The target was a bacterial cytochrome P460 domain-containing protein with the sequence: MKKTALLLLGLLSAGAATAAENQVRYPQGFRSWYHVKSMVIMPGHPLANPFGGIHHVYANYKALQGLKTGRYPKGAVFVFDLWDYAEDNHALVEKQRKLIGVMEHDDQRFAATGGWGFEGFGGGKPNKRLVTDGGKGCFECHQAREDHRYVFSELRD

The starting design was a 64-residue minibinder with the sequence: MKKTVFYKDENGNVVEAEMEFEKVKDPITGYDRWEIVSVKPLGIVEADEEEIIAASLPILMIYQ

Modelled complex:
Amino acid sequence: MKKTALLLLGLLSAGAATAAENQVRYPQGFRSWYHVKSMVIMPGHPLANPFGGIHHVYANYKALQGLKTGRYPKGAVFVFDLWDYAEDNHALVEKQRKLIGVMEHDDQRFAATGGWGFEGFGGGKPNKRLVTDGGKGCFECHQAREDHRYVFSELRD
Amino acid sequence: MKKTVFYKDENGNVVEAEMEFEKVKDPITGYDRWEIVSVKPLGIVEADEEEIIAASLPILMIYQ
Repeated sequence: MKKTALLLLGLLSAGAATAAENQVRYPQGFRSWYHVKSMVIMPGHPLANPFGGIHHVYANYKALQGLKTGRYPKGAVFVFDLWDYAEDNHALVEKQRKLIGVMEHDDQRFAATGGWGFEGFGGGKPNKRLVTDGGKGCFECHQAREDHRYVFSELRD
Repeated sequence: MKKTVFYKDENGNVVEAEMEFEKVKDPITGYDRWEIVSVKPLGIVEADEEEIIAASLPILMIYQ
């Protein structure tokens, strides 16, 4: 009975995940989170076409705790918010959002990708998911930062 | 770190390339950043905009 129950629990655990449960959640309200950094990718940068623009990185409270301590709670989220820009009277002005990139921490749901789910939303729209390989490609790059729990961003005072 | 990426050249052609990235210290801010230290074109390929974004989004995510 105990051995049979353990096998049944093991089978249920292994097969219980659904596509919706393994999806990165849309980061509702991320524009109110902690602003980590910004960067402008200008013409001439190797990624300028198609990823040129002004981008901002946001961290929810849990992701900010991770930046401070090196340990990320479940539900820590980073958002990469990429905008087009134009010059207006010697200022660079944001125009349209091109996409957002999202990292969500959950060691159970995202075990295959180092505890991080990776997703992109075209135009920042919840219905325009960009990642089709379960985040494998994103994680392969992020493995270079294993010593920082796969996070590239750093906290600046 | 090396990755295969797609980008559009000046003529609108989709180029498959191998990019190499190194972590460097920013000479102005003193913080770490990732720098593309080489771009090796491998050839022109057929891809639509969704395919280009999907293939190259992983590289953009290194700024996160």

The site centred on a largely hydrophobic face of the target's strands, including M39, I41, F80, L99 and M103. It was bordered by a loop carrying H45 to F51, another carrying L130, and a helical stretch from G137 to R145 that led into the C-terminal tail. The binder laid its helix across this face, while its three strands reached the borders. All structures and outcomes described here were predicted computationally, and none was measured in the laboratory. Each variant was made from and compared with the baseline, meaning the best design up to that point.

Y31W, in the binder's third strand, scored level with the starting design. The tyrosine had rested against target R156, whereas tryptophan also touched E154 and L155 and hydrogen-bonded to E154. Elsewhere, binder Y63 lost contact with target L47. The wider coverage of the tail brought no net gain, and tyrosine was retained.

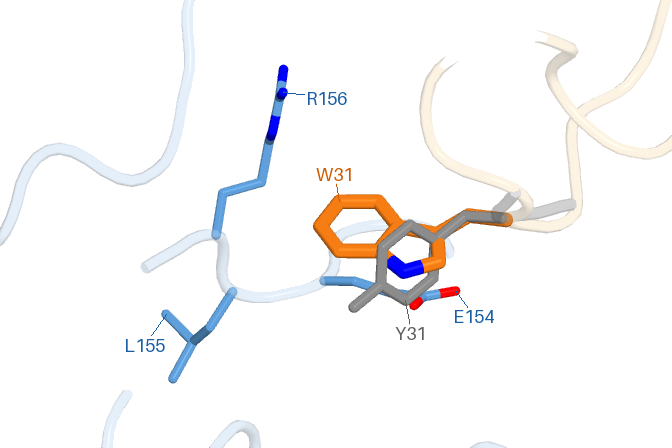
Y31W beside target E154, L155 and R156, with the old binder overlaid on the new pose, the old side chain gray, the new one orange and target residues blue. Dashes in these pictures mark polar contacts in a single prediction; only those that persist from model to model count as bonds in the text.

K8R with I53M scored above the baseline, and both were carried forward. In the first strand, arginine touched target N49 just as lysine had. In the helix, methionine exchanged isoleucine's contact with target L130 for F51 and L99, while binder A54 took over L130. The flexible methionine may have reached this hydrophobic patch more easily, although the pairing left the credit unassigned.

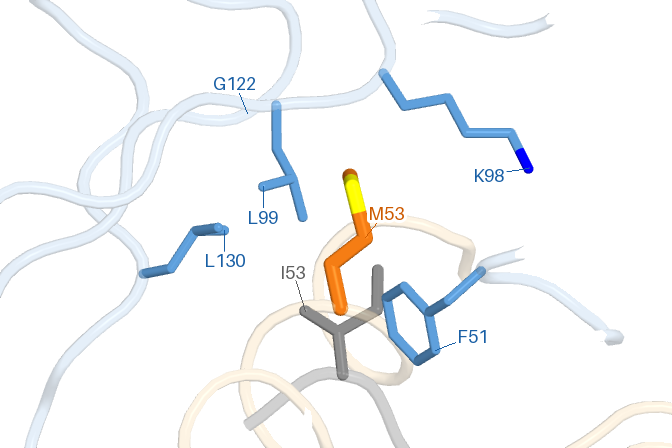
I53M among target F51, K98, L99, G122 and L130.

The helix mutation L60I made no appreciable difference and was not kept. Leucine had contacted target F51, F80 and L99; isoleucine held F51 but traded the others for I41. One set of hydrophobic contacts apparently substituted for another.

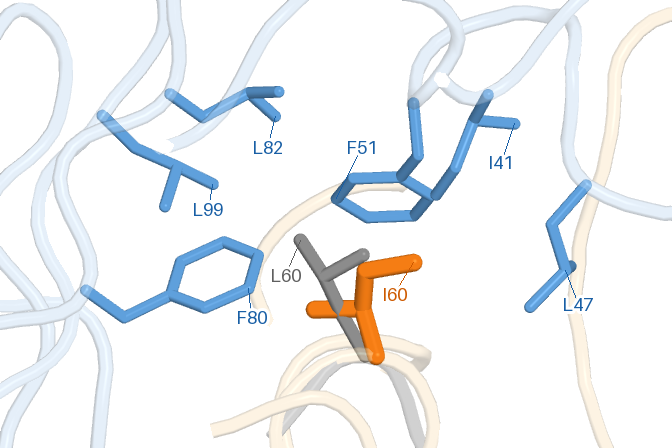
L60I with target I41, L47, F51, F80, L82 and L99.

R8T scored on a par with the baseline, so arginine stayed. Threonine remained against target N49 and added backbone hydrogen bonds to it. The tie suggested that a long, positively charged side chain was not essential at binder position 8.

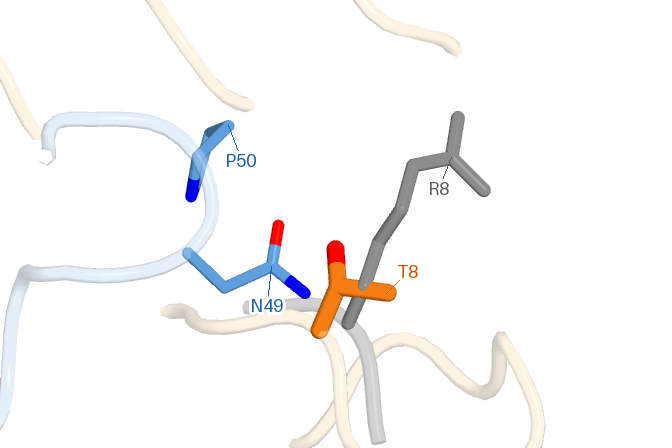
R8T next to target N49 and P50.

Combining I52L with Q64H gave a variant that matched the baseline, and neither mutation was adopted. Leucine preserved the contact with target P50. At the binder's C-terminus, glutamine had touched target F78, M103 and H142 and hydrogen-bonded to the backbone of F152, whereas histidine lay against V57 and F80. Backbone hydrogen bonds to target S153 survived, which may explain why the exchange was tolerated.

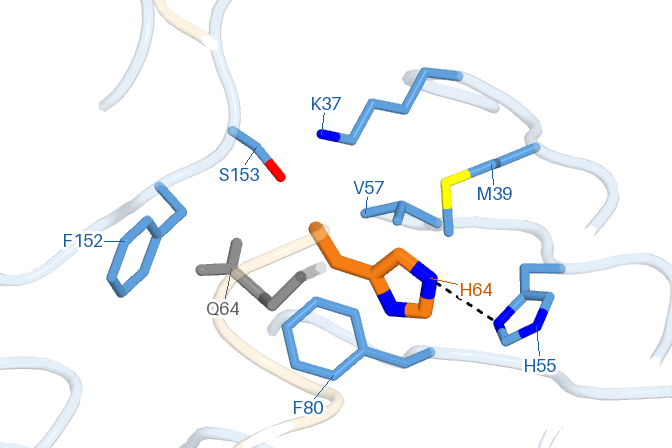
Q64H amid target residues including V57, F80, F152 and S153.

With I59V, the design scored above the baseline and replaced it. This helix position touched target L47 before and after, and binder I62 lost its contact with target F152. Valine is one carbon smaller and might have fitted more comfortably, but the contacts did not explain the gain.

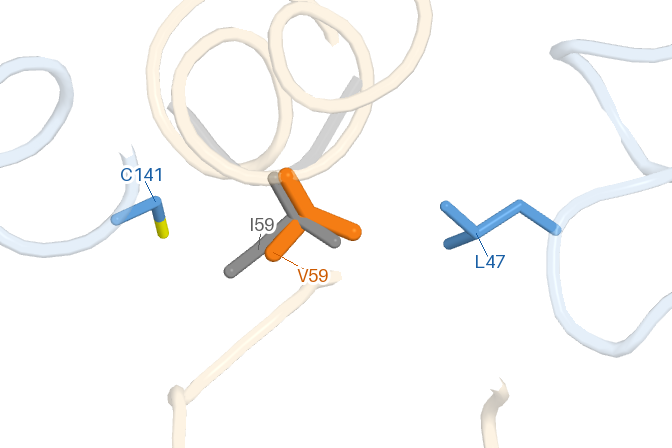
I59V with target L47 and C141.

The first-strand pair F6E and R8Q scored below the baseline and was discarded. Glutamine made backbone hydrogen bonds with target N49, which arginine only grazed in this baseline. Neither residue at binder position 6 had a stable target contact. Because similar bonds in R8T had been neutral, F6E was the likelier cause, perhaps because a charge in place of an aromatic ring disturbed the binder's own packing.

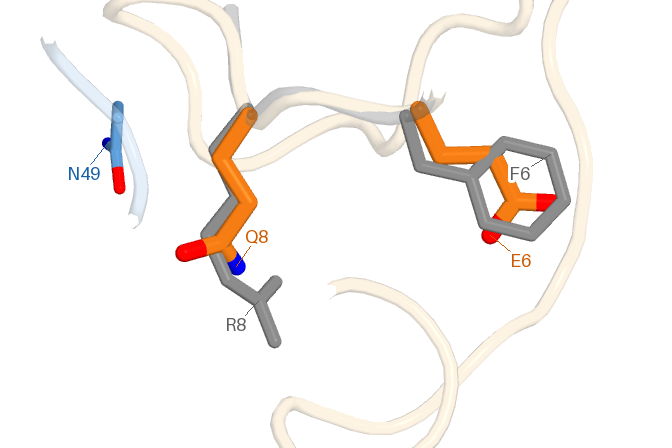
R8Q and F6E, shown with target N49.

Together, I52Y and I62A scored far below the baseline, and both were dropped. Tyrosine kept the contact with target P50 and added a hydrogen bond to N49, while alanine still touched C141. However, binder M61 lost target F80 and M103, and binder Q64 lost its hydrogen bond to the target F152 backbone. Removing bulk at position 62 may have loosened the end of the helix, though an effect of the tyrosine could not be excluded.

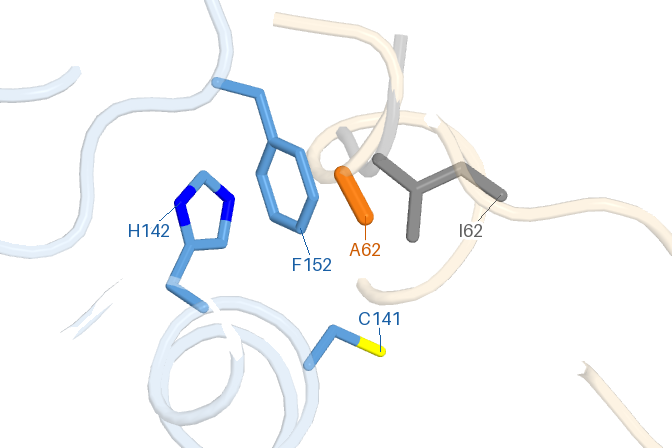
I62A near target C141, H142 and F152.

M61W scored below the baseline, leaving methionine in place. Methionine had lain against target F80, G101 and M103, with a backbone hydrogen bond to H142. Tryptophan reached additional target residues, including V102, F118 and C138, but gave up F80 and that bond, and binder I62 came away from target C141. The rigid ring was probably too large to sit there without shifting its neighbours.

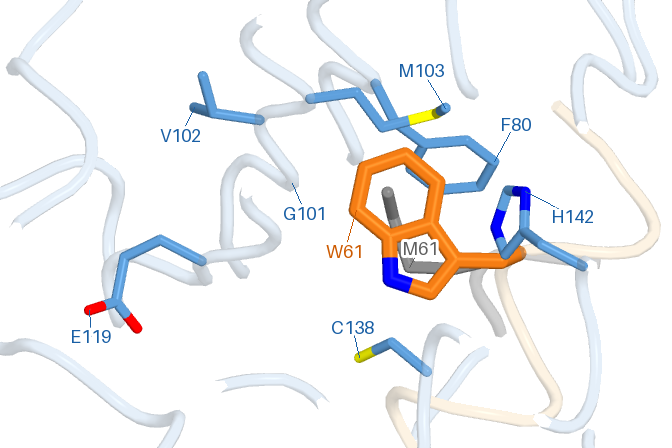
M61W among target residues including F80, G101, V102, M103, C138 and H142.

The variant carrying F6L and F21L scored above the baseline and became the new one. Neither phenylalanine, in the first and second strands, had made a lasting target contact, and the leucines only brushed target P50 and C141, respectively. Such marginal contacts explained little. Better packing within the binder was a possible cause, but the two mutations were not tested separately.

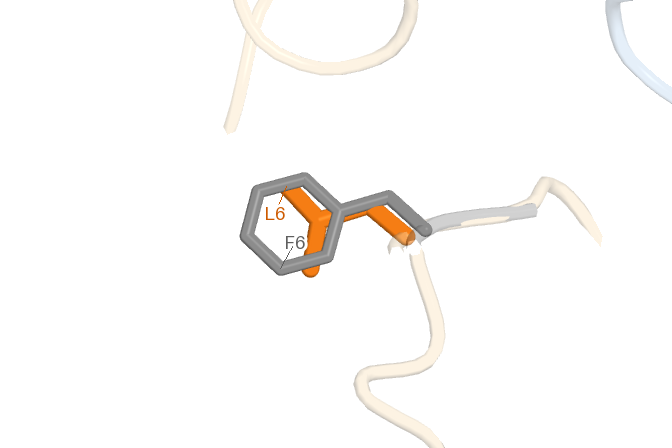
F6L in the binder, with no target residue near enough to be drawn.

L6Y plus V39L scored about the same as the baseline and was set aside. Tyrosine skimmed target P50 as leucine had, while at binder position 39 the larger leucine made a fainter contact with target P46 than valine. Position 6 thus seemed to accept several large, uncharged side chains.

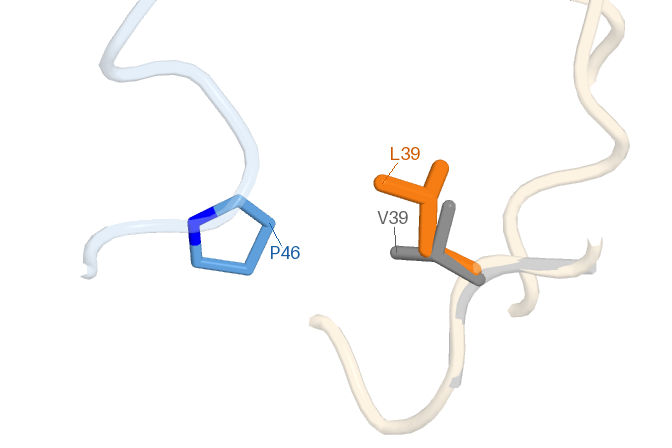
V39L beside target P46.

S56V, in the helix, scored below the baseline and was not retained. Both side chains touched target F51; elsewhere, binder Y63 gained target F80 and binder V39 lost target P46. Valine branches close to the backbone and may have crowded a spot where the smaller serine fitted against the target loop.

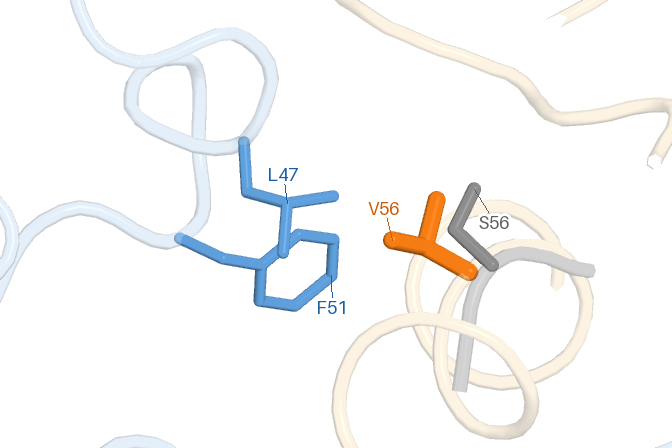
S56V alongside target L47 and F51.

Y31R scored above the baseline and was carried forward. In the preceding baseline, tyrosine had rested against target R145, H148 and E154. Arginine maintained those contacts and added a hydrogen bond to H148 and a salt bridge with E154. These polar interactions plausibly outweighed the cost of bringing a positive charge near target R145.

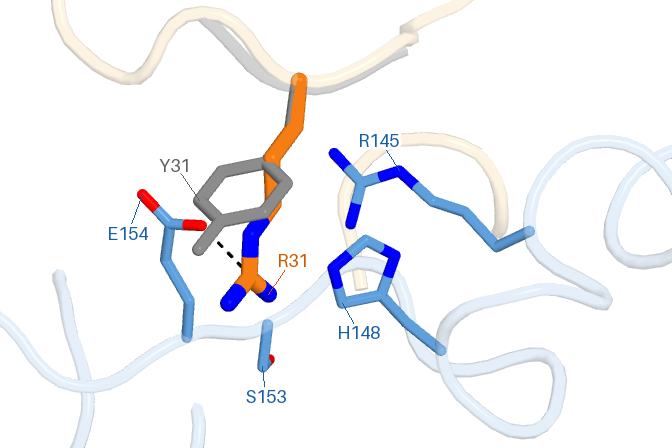
Y31R with target R145, H148, S153 and E154.

When R31W was paired with A54L, the variant scored far below the baseline and was rejected. Tryptophan covered the same target residues as arginine but lacked the hydrogen bond to H148 and the salt bridge with E154. Leucine touched target V131 instead of L130, and binder M61 lost target F80 and M103. Since tryptophan had earlier tied with tyrosine, losing arginine probably explained part of the fall, and the bulky leucine may have added to it by displacing the helix.

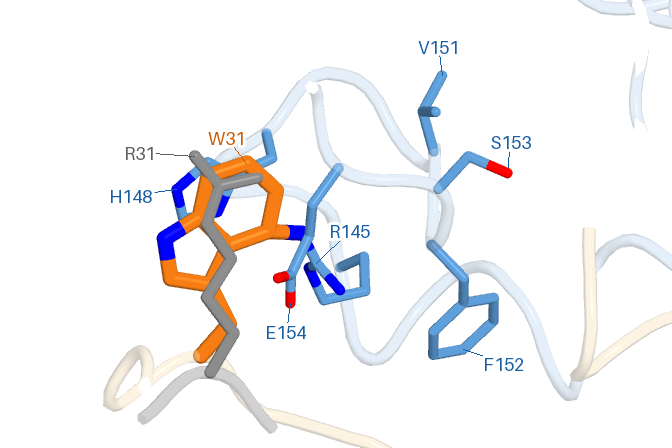
R31W near target residues including R145, H148 and E154.

A54T scored even with the baseline, which kept its alanine. Threonine stayed against target L130 and hydrogen-bonded to its backbone, while binder E50 lost contact with that residue. A modestly larger side chain apparently fitted, but the added bond gave no net advantage.

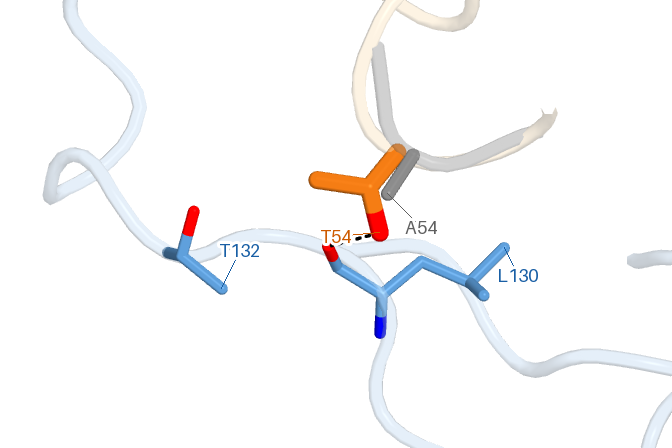
A54T next to target L130 and T132.

Applied to the baseline that now contained R31, S56V scored below it and was not adopted. Valine, like serine, touched target F51. New contacts appeared, including binder I52 with target F51 and binder L60 with target L47, but binder K3, E50 and L57 lost target C141, L130 and L99, respectively. A decline in two backgrounds supported the inference that valine altered how the helix was seated.

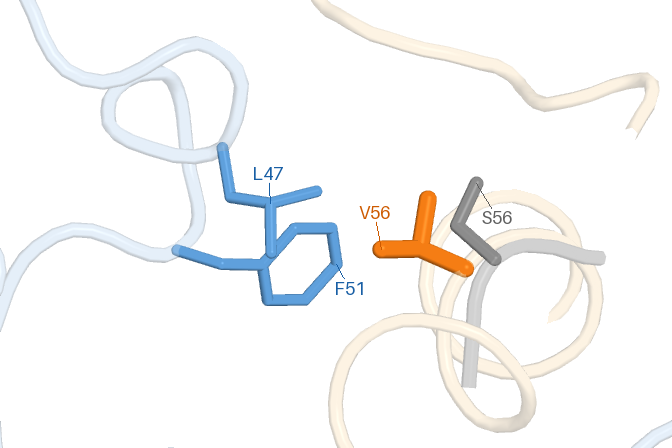
S56V shown with target L47 and F51.

The best design overall carried F6L, K8R, F21L, Y31R, I53M and I59V. It scored far above the starting design, and its interface was predicted with confidence. Its sequence was: MKKTVLYRDENGNVVEAEMELEKVKDPITGRDRWEIVSVKPLGIVEADEEEIMAASLPVLMIYQ

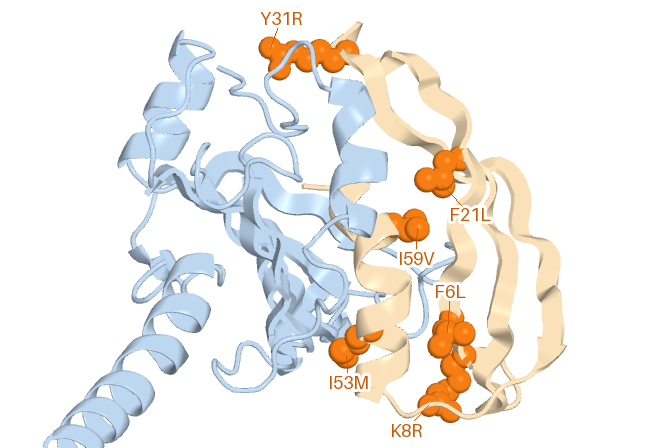
The whole final complex, with the target pale blue, the binder pale orange and side chains that differ from the start as orange spheres.

Taken together, the predictions favored a binder whose helix presented medium-sized hydrophobic side chains to the target. Binder M53, L57 and L60 covered the patch formed by target F51, F80 and L99, while a flexible M61 reached target G101 and M103. Binder V59 and I62 met target L47 and C141, respectively. At the end of the chain, binder Y63 and Q64 hydrogen-bonded to target K37, H45, F152 and S153. Around the rim, the predictions favored arginine at binder position 31, facing target H148 and E154. Binder K3 paired with target E140, and binder W34 lay against target C141, A144 and F152, although neither position was varied.

Small side chains appeared best suited to binder positions 54 and 56, and uncharged ones to position 6. The predictions disfavored valine at 56 and tryptophan at 61. Less certainly, because each came with a second mutation, they also argued against glutamate at 6, leucine at 54 and alanine at 62. Added bulk or an extra hydrogen bond did not reliably improve predicted binding, and both of the largest declines coincided with binder M61 losing its hold on target F80 and M103.